# Fitting a nanobody to a DUF3237 protein

A lone arginine stands among leucines, valines and acidic residues on one face of our target, a DUF3237 family protein from Lactobacillaceae. The binder is a nanobody whose three variable loops are called CDR1, CDR2 and CDR3.

Target: MHNEFFLKMNIKLGEPLVIGQTDQGLFKVIPIIGGNFRGKLTGKVLAFGGDFNYRYDDCYSQAHARYILECEKECLYVDNTIDVDKNKSLLTHLHFTCDKNGKFGDFNYRTFLGKLVSGDKESVIIEVYEVKDNDK

Starting nanobody: QVQLQESGGGLVQPGGSLRLSCAASGSLNSGWVLGWYRQPPGKQREWVATITYSGNTLYADSVKGRFAISRDNAKNTVYLQMNDLKPEDTAVYYCNAVHLYGISWGQGTQVTVSS

The predicted pose of the binder on its target:
Amino acid sequence: MHNEFFLKMNIKLGEPLVIGQTDQGLFKVIPIIGGNFRGKLTGKVLAFGGDFNYRYDDCYSQAHARYILECEKECLYVDNTIDVDKNKSLLTHLHFTCDKNGKFGDFNYRTFLGKLVSGDKESVIIEVYEVKDNDK
Amino acid sequence: QVQLQESGGGLVQPGGSLRLSCAASGSLNSGWVLGWYRQPPGKQREWVATITYSGNTLYADSVKGRFAISRDNAKNTVYLQMNDLKPEDTAVYYCNAVHLYGISWGQGTQVTVSS
């Protein structure tokens, strides 16, 4: 089993919308306000969605981002989740939901990982890899 | 990568006031959520107040109406104005910045409210 590079996303973020303290830590929603991606597919990150984010403590958080890519006049819905440990590689569980009759319908059944490569308060860079079986 | 340093703590009588300051070594930006926490003697650290870049504020019930958080983005500084202090406000007060990859904490400043 190996990972093949698929695409790289530059996702633009808005100011965190702080909901408040919860039993699971500080809860905030970080708006997704645009961006782009390139690689095996090239297109735009739509200005819709957000990262639903719990900050538990210095080391640990939970992030659940939901957003939309536009490519070749079709939309791909992205569900991207991570339980963050800042002392480990930041790999995410990434799933595409696509029109089954569209150009990207097979993506619904393909396996992807995200890697949070870098970011600041205005944007994040996520590399997406497809998980491939070594025997095909 | 921000360093935070609190100041302004001390000994005060009940009903008194103190103003805490928290200076940042780098520029504050819109993606950081800034706040004050406190650790009373023998207890866990507890949240006191939060302020966003645009100035929206939240407060713990125990301090509403007595404490005010503010920020000066040009000076890279966060403040906590504490009025009508009570013995139960005795604690080490910490400021923090919550950012994408974690939390930056200050070193803390002691506030003691004693008659």
């Amino acid at each position: 089993m190996h990972n093949e590079f698929f695409l790289k996303m530059n996702i633009k973020l808005g100011e965190p919308l702080v909901i408040g303290q919860t039993d699971q830590g500080l809860f905030k929603v970080i708006p997704i306000i645009g961006g782009n991606f390139r690689g095996k597919l090239t297109g735009k990150v739509l200005a819709f969605g957000g990262d639903f984010n719990y900050r538990y403590d210095d080391c640990y958080s939970q992030a659940h981002a939901r957003y939309i890519l536009e490519c070749e006049k079709e939309c791909l819905y992205v569900d991207n989740t991570i339980d963050v440990d800042k002392n480990k590689s930041l790999l995410t569980h990434l799933h595409f939901t696509c029109d089954k009759n569209g150009k990207f319908g097979d993506f619904n059944y393909r396996t992807f990982l995200g890697k949070l490569v870098s970011g600041d308060k205005e944007s994040v860079i996520i590399e997406v890899y497809e998980v491939k079986d070594n025997d095909k | 990568q921000v360093q935070l340093q609190e100041s302004g703590g001390g000994l005060v009588q009940p009903g008194g006031s103190l103003r805490l300051s928290c200076a940042a070594s780098g520029s504050l930006n819109s993606g950081w959520v800034l706040g004050w926490y406190r650790q009373p003697p023998g207890k866990q650290r507890e949240w006191v107040a939060t302020i966003t870049y645009s100035g929206n504020t939240l407060y713990a019930d125990s301090v509403k109406g007595r404490f005010a958080i503010s920020r000066d983005n040009a000076k890279n500084t966060v403040y906590l104005q504490m009025n009508d202090l009570k013995p139960e406000d005795t604690a080490v007060y910490y400021c923090n910045a919550v950012h994408l990859y974690g939390i930056s904490w200050g070193q803390g400043t002691q506030v003691t409210v004693s008659s």

Every structure and outcome here is a prediction, with no affinity measurement behind it. Numbering runs sequentially along each chain, without an antibody scheme. Each mutant carries one or more swaps in the binder and is compared with the template, the best design so far. The first template has no reliably modelled position on the target.

## 1. Y101V/G102K

How does Y101V/G102K change affinity for the target? It probably lowers it. These CDR3 swaps remove an aromatic ring and add a positive charge. Neither template nor mutant docks convincingly, so contacts cannot explain the drop.

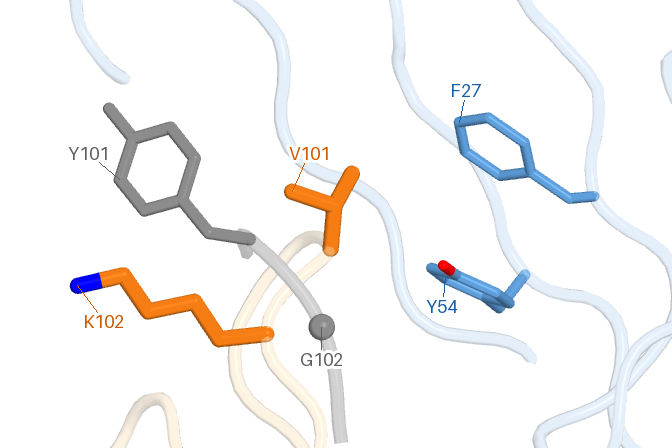
Y101V/G102K with target F27 and Y54, the old binder overlaid on the new pose; close-ups show old side chains gray, new ones orange and target residues blue. Here and below, any dashes link polar atoms that lie close in one sampled model; the description keeps to bonds found in a majority of the models.

## 2. G102D

Does G102D make the binder less sticky toward the target? No, it is predicted to be stickier, and becomes the template. A credible pose appears, with the new CDR3 aspartate grazing target R55. Opposite charges may help, though so light a touch hardly explains the gain.

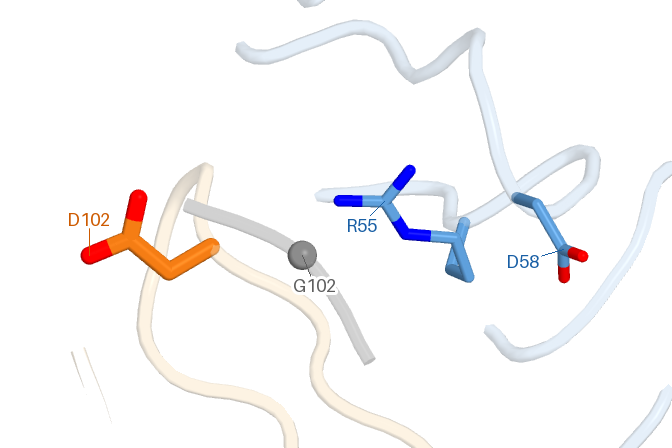
G102D with target R55 and D58.

## 3. L100R

Is L100R worth pursuing for binding? No, it is predicted to bind far worse. The CDR3 leucine rests against target V124, whereas the arginine mutant finds no dependable pose. A long, charged side chain probably suits this greasy spot poorly.

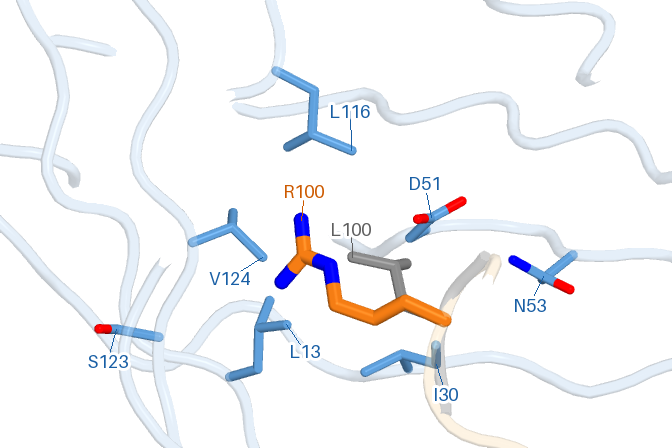
L100R laid onto the template's pose, with target L13, I30 and V124.

## 4. S54N/D102E

What does S54N/D102E do to affinity? It probably lowers it sharply. In the template, S54 in CDR2 hydrogen-bonds to target E15 through both backbone and side chain, and D102 brushes target R55. Both swaps lengthen a side chain, and either could be why the pose dissolves.

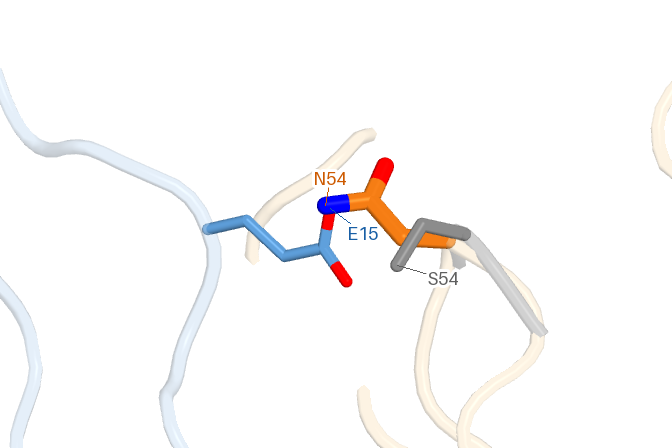
S54N laid onto the template's pose, with target E15.

## 5. N29Y/S30I

With N29Y/S30I, does the binder lose stickiness? No, it is expected to gain some, and both CDR1 swaps carry forward. Y29 gives up the asparagine's hydrogen bond to the backbone of target K121 but still lies against that residue. Binder I30 presses on target E15, which serine only skimmed, and binder Y53 gains a backbone hydrogen bond to E15. Closer packing may explain the gain, though neither swap is tested alone.

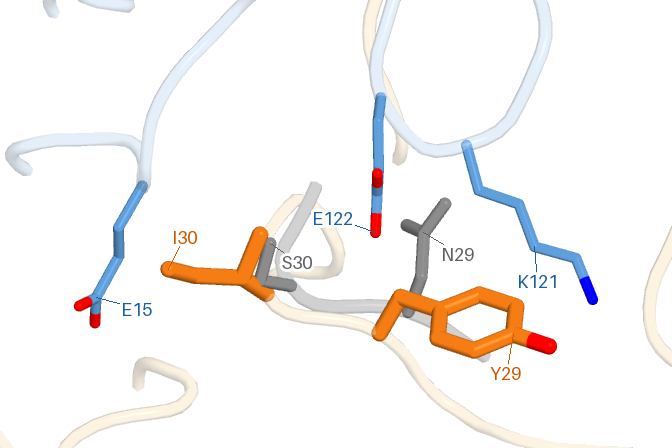
N29Y/S30I with target E15, K121 and E122.

## 6. Y29Q/Y53H

Does Y29Q/Y53H merit pursuit? No, its predicted binding is much weaker. The template's Y29 leans on target K121, and its Y53, in CDR2, on target E15. With both tyrosines replaced by smaller polar residues, the docking becomes unreliable, and we cannot separate their effects.

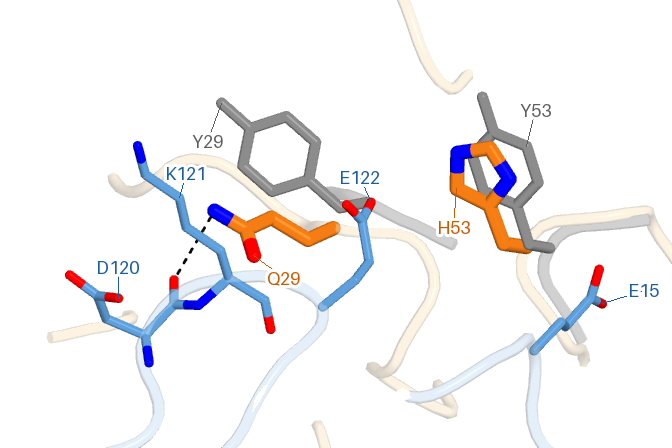
Y29Q/Y53H with target E15, K121 and E122.

## 7. Y29S/H99Y/Y101L

How does Y29S/H99Y/Y101L affect affinity? It probably cuts it severely, and no convincing pose remains. In the template, Y29 packs against target K121, and H99 in CDR3 hydrogen-bonds to that lysine's backbone. Y101 covers target A63, V84 and L116, while its backbone bonds to target R55. Leucine may fill that nonpolar patch less well, but all three swaps are suspects.

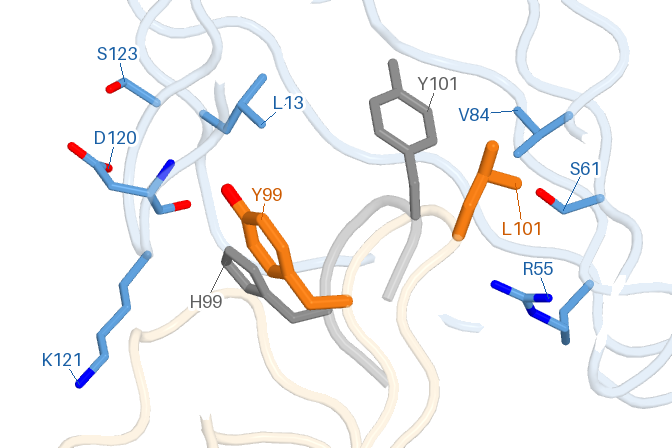
H99Y/Y101L laid onto the template's pose, with target R55, V84 and K121.

## 8. L100Y

Does L100Y leave the binder less sticky? Yes, far less, by prediction. L100 now nestles against target L13, and tyrosine there yields no trustworthy pose. Since arginine also fails, this position seems to need a compact nonpolar side chain.

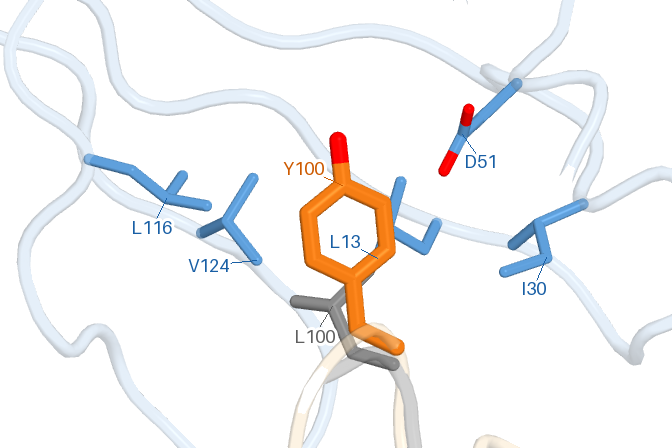
L100Y with target L13, I30 and V124.

## 9. Y53H/D102S

Is Y53H/D102S worth taking up? Not for binding, which is predicted to be about the same, so the template stays. H53 only grazes target E15, losing the tyrosine's packing and backbone bond, while S102 brushes target R55 as aspartate does. Binder L100 leaves target L13, but Y29 gains target E122 and V98 gains target L26 and R55, perhaps compensating.

A negative charge at 102 thus looks dispensable, and tolerance of H53 casts suspicion on Y29Q in mutant 6.

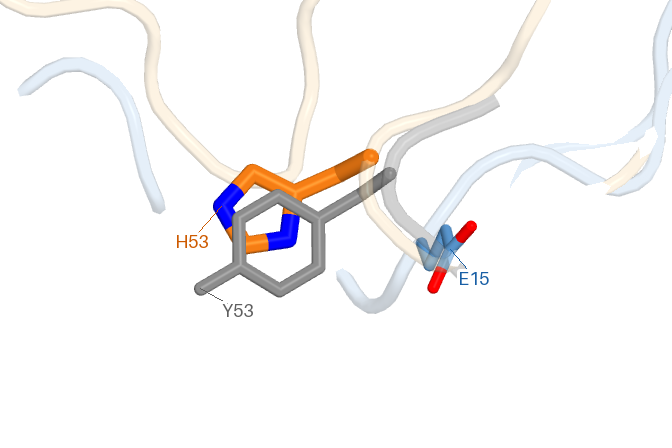
Y53H with target E15.

## 10. T52V

How does T52V change affinity? It probably leaves it about unchanged, and the swap is not kept. This CDR2 threonine hydrogen-bonds to target E15 and sits against target V18. Valine has a similar shape without the hydroxyl and packs against both, apparently making up for the lost bond.

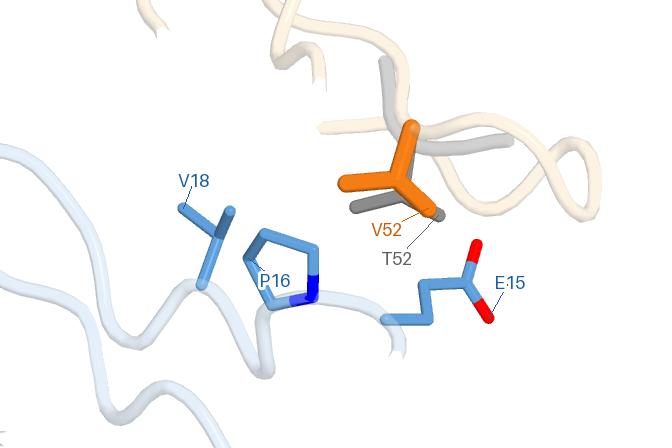
T52V with target E15, P16 and V18.

## 11. I30V/Y101H/D102F

With I30V/Y101H/D102F, does the binder become less sticky? Yes, the prediction is much weaker binding, without a settled pose. The swaps shorten the side chain on target E15, put a smaller polar ring on target A63, V84 and L116, and add bulk beside target R55. Any of these could do the harm.

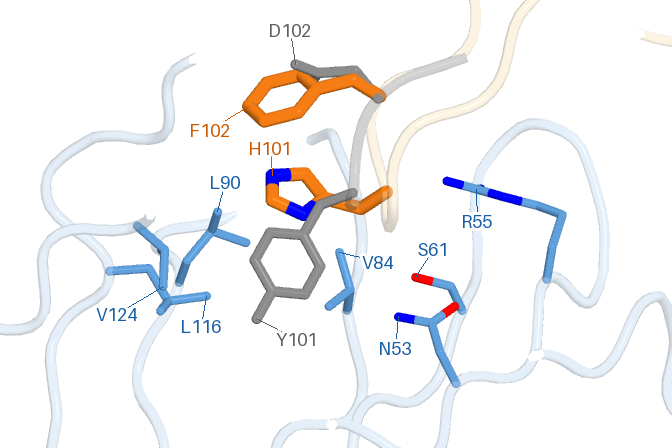
Y101H/D102F laid onto the template's pose, with target R55, V84 and L116.

## 12. I30P/G31L

Is I30P/G31L a promising route to binding? No, it is modelled as far worse and cannot be placed reliably. In the template, binder I30 packs against target E15 and G31 just reaches target P16. Proline restricts the backbone and may distort CDR1, although leucine arrives with it.

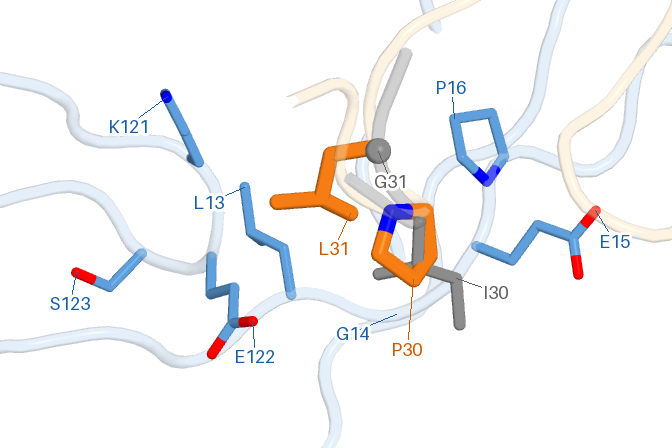
I30P/G31L laid onto the template's pose, with target L13, E15 and P16.

## 13. Y29F/G31E

What happens to affinity with Y29F/G31E? It probably falls steeply, and the pose is lost. Phenylalanine keeps the ring that lies on target K121 but drops its hydroxyl. Glutamate replaces a glycine skimming target P16, adding negative charge near target E122. Repulsion is plausible but unproven.

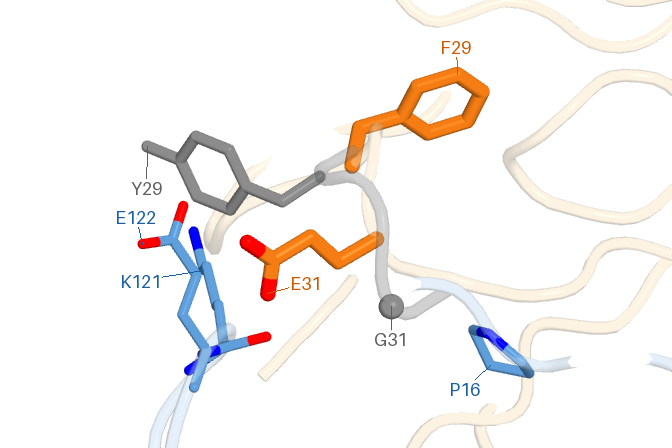
Y29F/G31E laid onto the template's pose, with target P16, K121 and E122.

## 14. G31H/T50P

Does G31H/T50P weaken the binder's grip? Yes, greatly, according to the prediction, which offers no firm pose. G31 and T50 only brush target P16 and V18 respectively, so lost contacts explain little. Proline might disturb the strand at the base of CDR2, or histidine might fit badly.

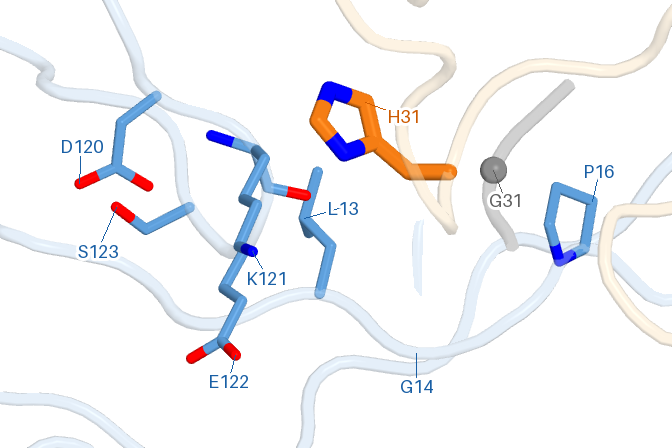
G31H with target L13, P16 and E122.

## 15. G31L/V98D

Is G31L/V98D worth pursuing? Yes, it is predicted to bind better and becomes the template. L31 packs against target L13 and E122, beyond glycine's light touch on target P16. In CDR3, valine only grazes target K28, whereas D98 forms salt bridges with both K28 and R55. Binder L100 also gains target I30.

These gains apparently outweigh two lost hydrogen bonds, from H99 to target K121 and from Y101 to target R55. The swaps share the credit, and tolerance of L31 points to proline as the trouble in mutant 12.

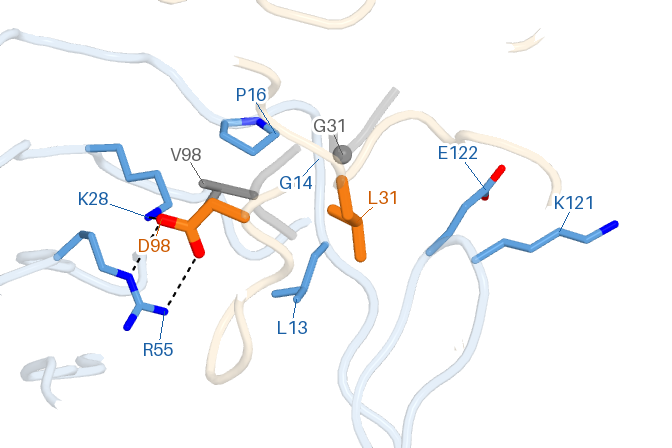
G31L/V98D with target L13, K28, R55 and E122.

## 16. L31M

How does L31M alter affinity? Probably very little, so leucine stays. Methionine keeps target L13 and E122 and also reaches P16, D120 and K121. However, binder Y53 trades its backbone bond to target E15 for packing, and Y101 slips off target V84. A wider reach at one position need not improve the whole interface.

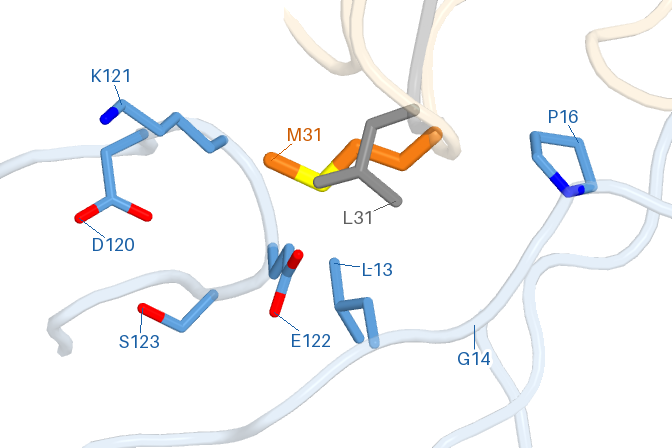
L31M with target L13, P16, D120, K121 and E122.

## 17. Y29N/N56R/H99R

With Y29N/N56R/H99R, is the binder less sticky? No, it is predicted to be stickier, and all three swaps are kept. Where tyrosine only packs on target K121, N29 bonds to its backbone and packs on target E122. Neither N56 in CDR2 nor H99 holds a steady contact in the template. R56 now hydrogen-bonds to the backbone of target V18, and R99 to that of target D120, K121 and S123. Binder I30 also gains target G14.

Arginine's reach and multiple donors suit exposed backbone carbonyls, which may explain this joint gain.

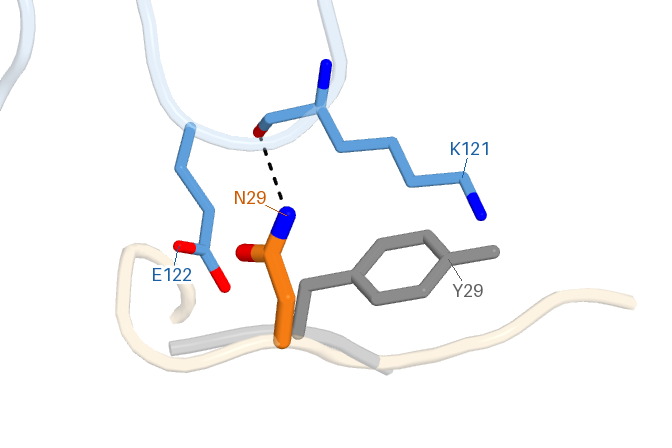
Y29N with target K121 and E122.

## 18. N29T/L31W

Does N29T/L31W deserve pursuit for binding? No, it is expected to bind worse. T29 merely grazes target K121, without asparagine's hydrogen bond or packing on target E122. W31 keeps leucine's partners, adds target K121 and bonds to the backbone of target L13, while L100 gains target D51.

Yet binder I30 leaves target E122, and R99 loses its bonds to target K121 and S123. The bulky ring may crowd that loop, or threonine may hold it poorly.

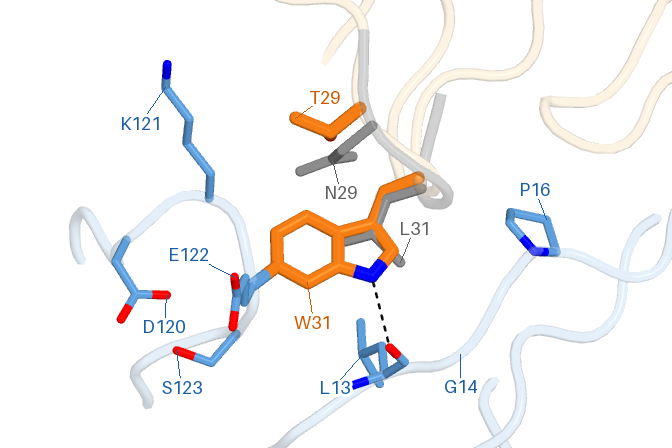
N29T/L31W with target L13, K121, E122 and S123.

## What this target wants

Mutant 17 is the best design overall, carrying S30I, G31L, N56R, V98D, H99R and G102D, with position 29 back to asparagine. It is predicted to bind far better than the start, through a confidently modelled interface.

Final nanobody: QVQLQESGGGLVQPGGSLRLSCAASGSLNILWVLGWYRQPPGKQREWVATITYSGRTLYADSVKGRFAISRDNAKNTVYLQMNDLKPEDTAVYYCNADRLYDISWGQGTQVTVSS

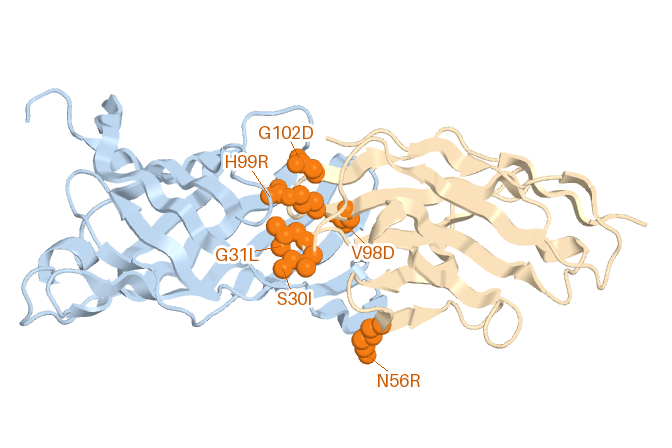
The final complex, target pale blue and binder pale orange, with side chains that differ from the start as orange spheres.

In CDR3, the predictions favor an acid at 98 between target K28 and R55, and arginine at 99 for the backbone of the target's D120 to S123 stretch. They favor leucine at 100 against target L13 and I30. Tyrosine at 101 covers target A63, V84, L90 and L116 and hydrogen-bonds to D51; every mutant replacing it fares worse, though always with other swaps.

In CDR1, they favor asparagine at 29 for the backbone of target K121, with medium-sized nonpolar residues at 30 and 31 against target L13, G14, E15 and E122. In CDR2, residues 52 to 54 hydrogen-bond to target E15, and arginine at 56 reaches the backbone of target V18. Binder framework residues R45 and W105, never varied here, engage target D58.

The clearest things to avoid are arginine and tyrosine at 100. Prolines at 30 or 50, and glutamate, histidine or tryptophan at 31, are suspect but appear only in combined swaps. Above all, the predictions favor side chains that add contacts without costing their neighbors' hydrogen bonds more than they bring.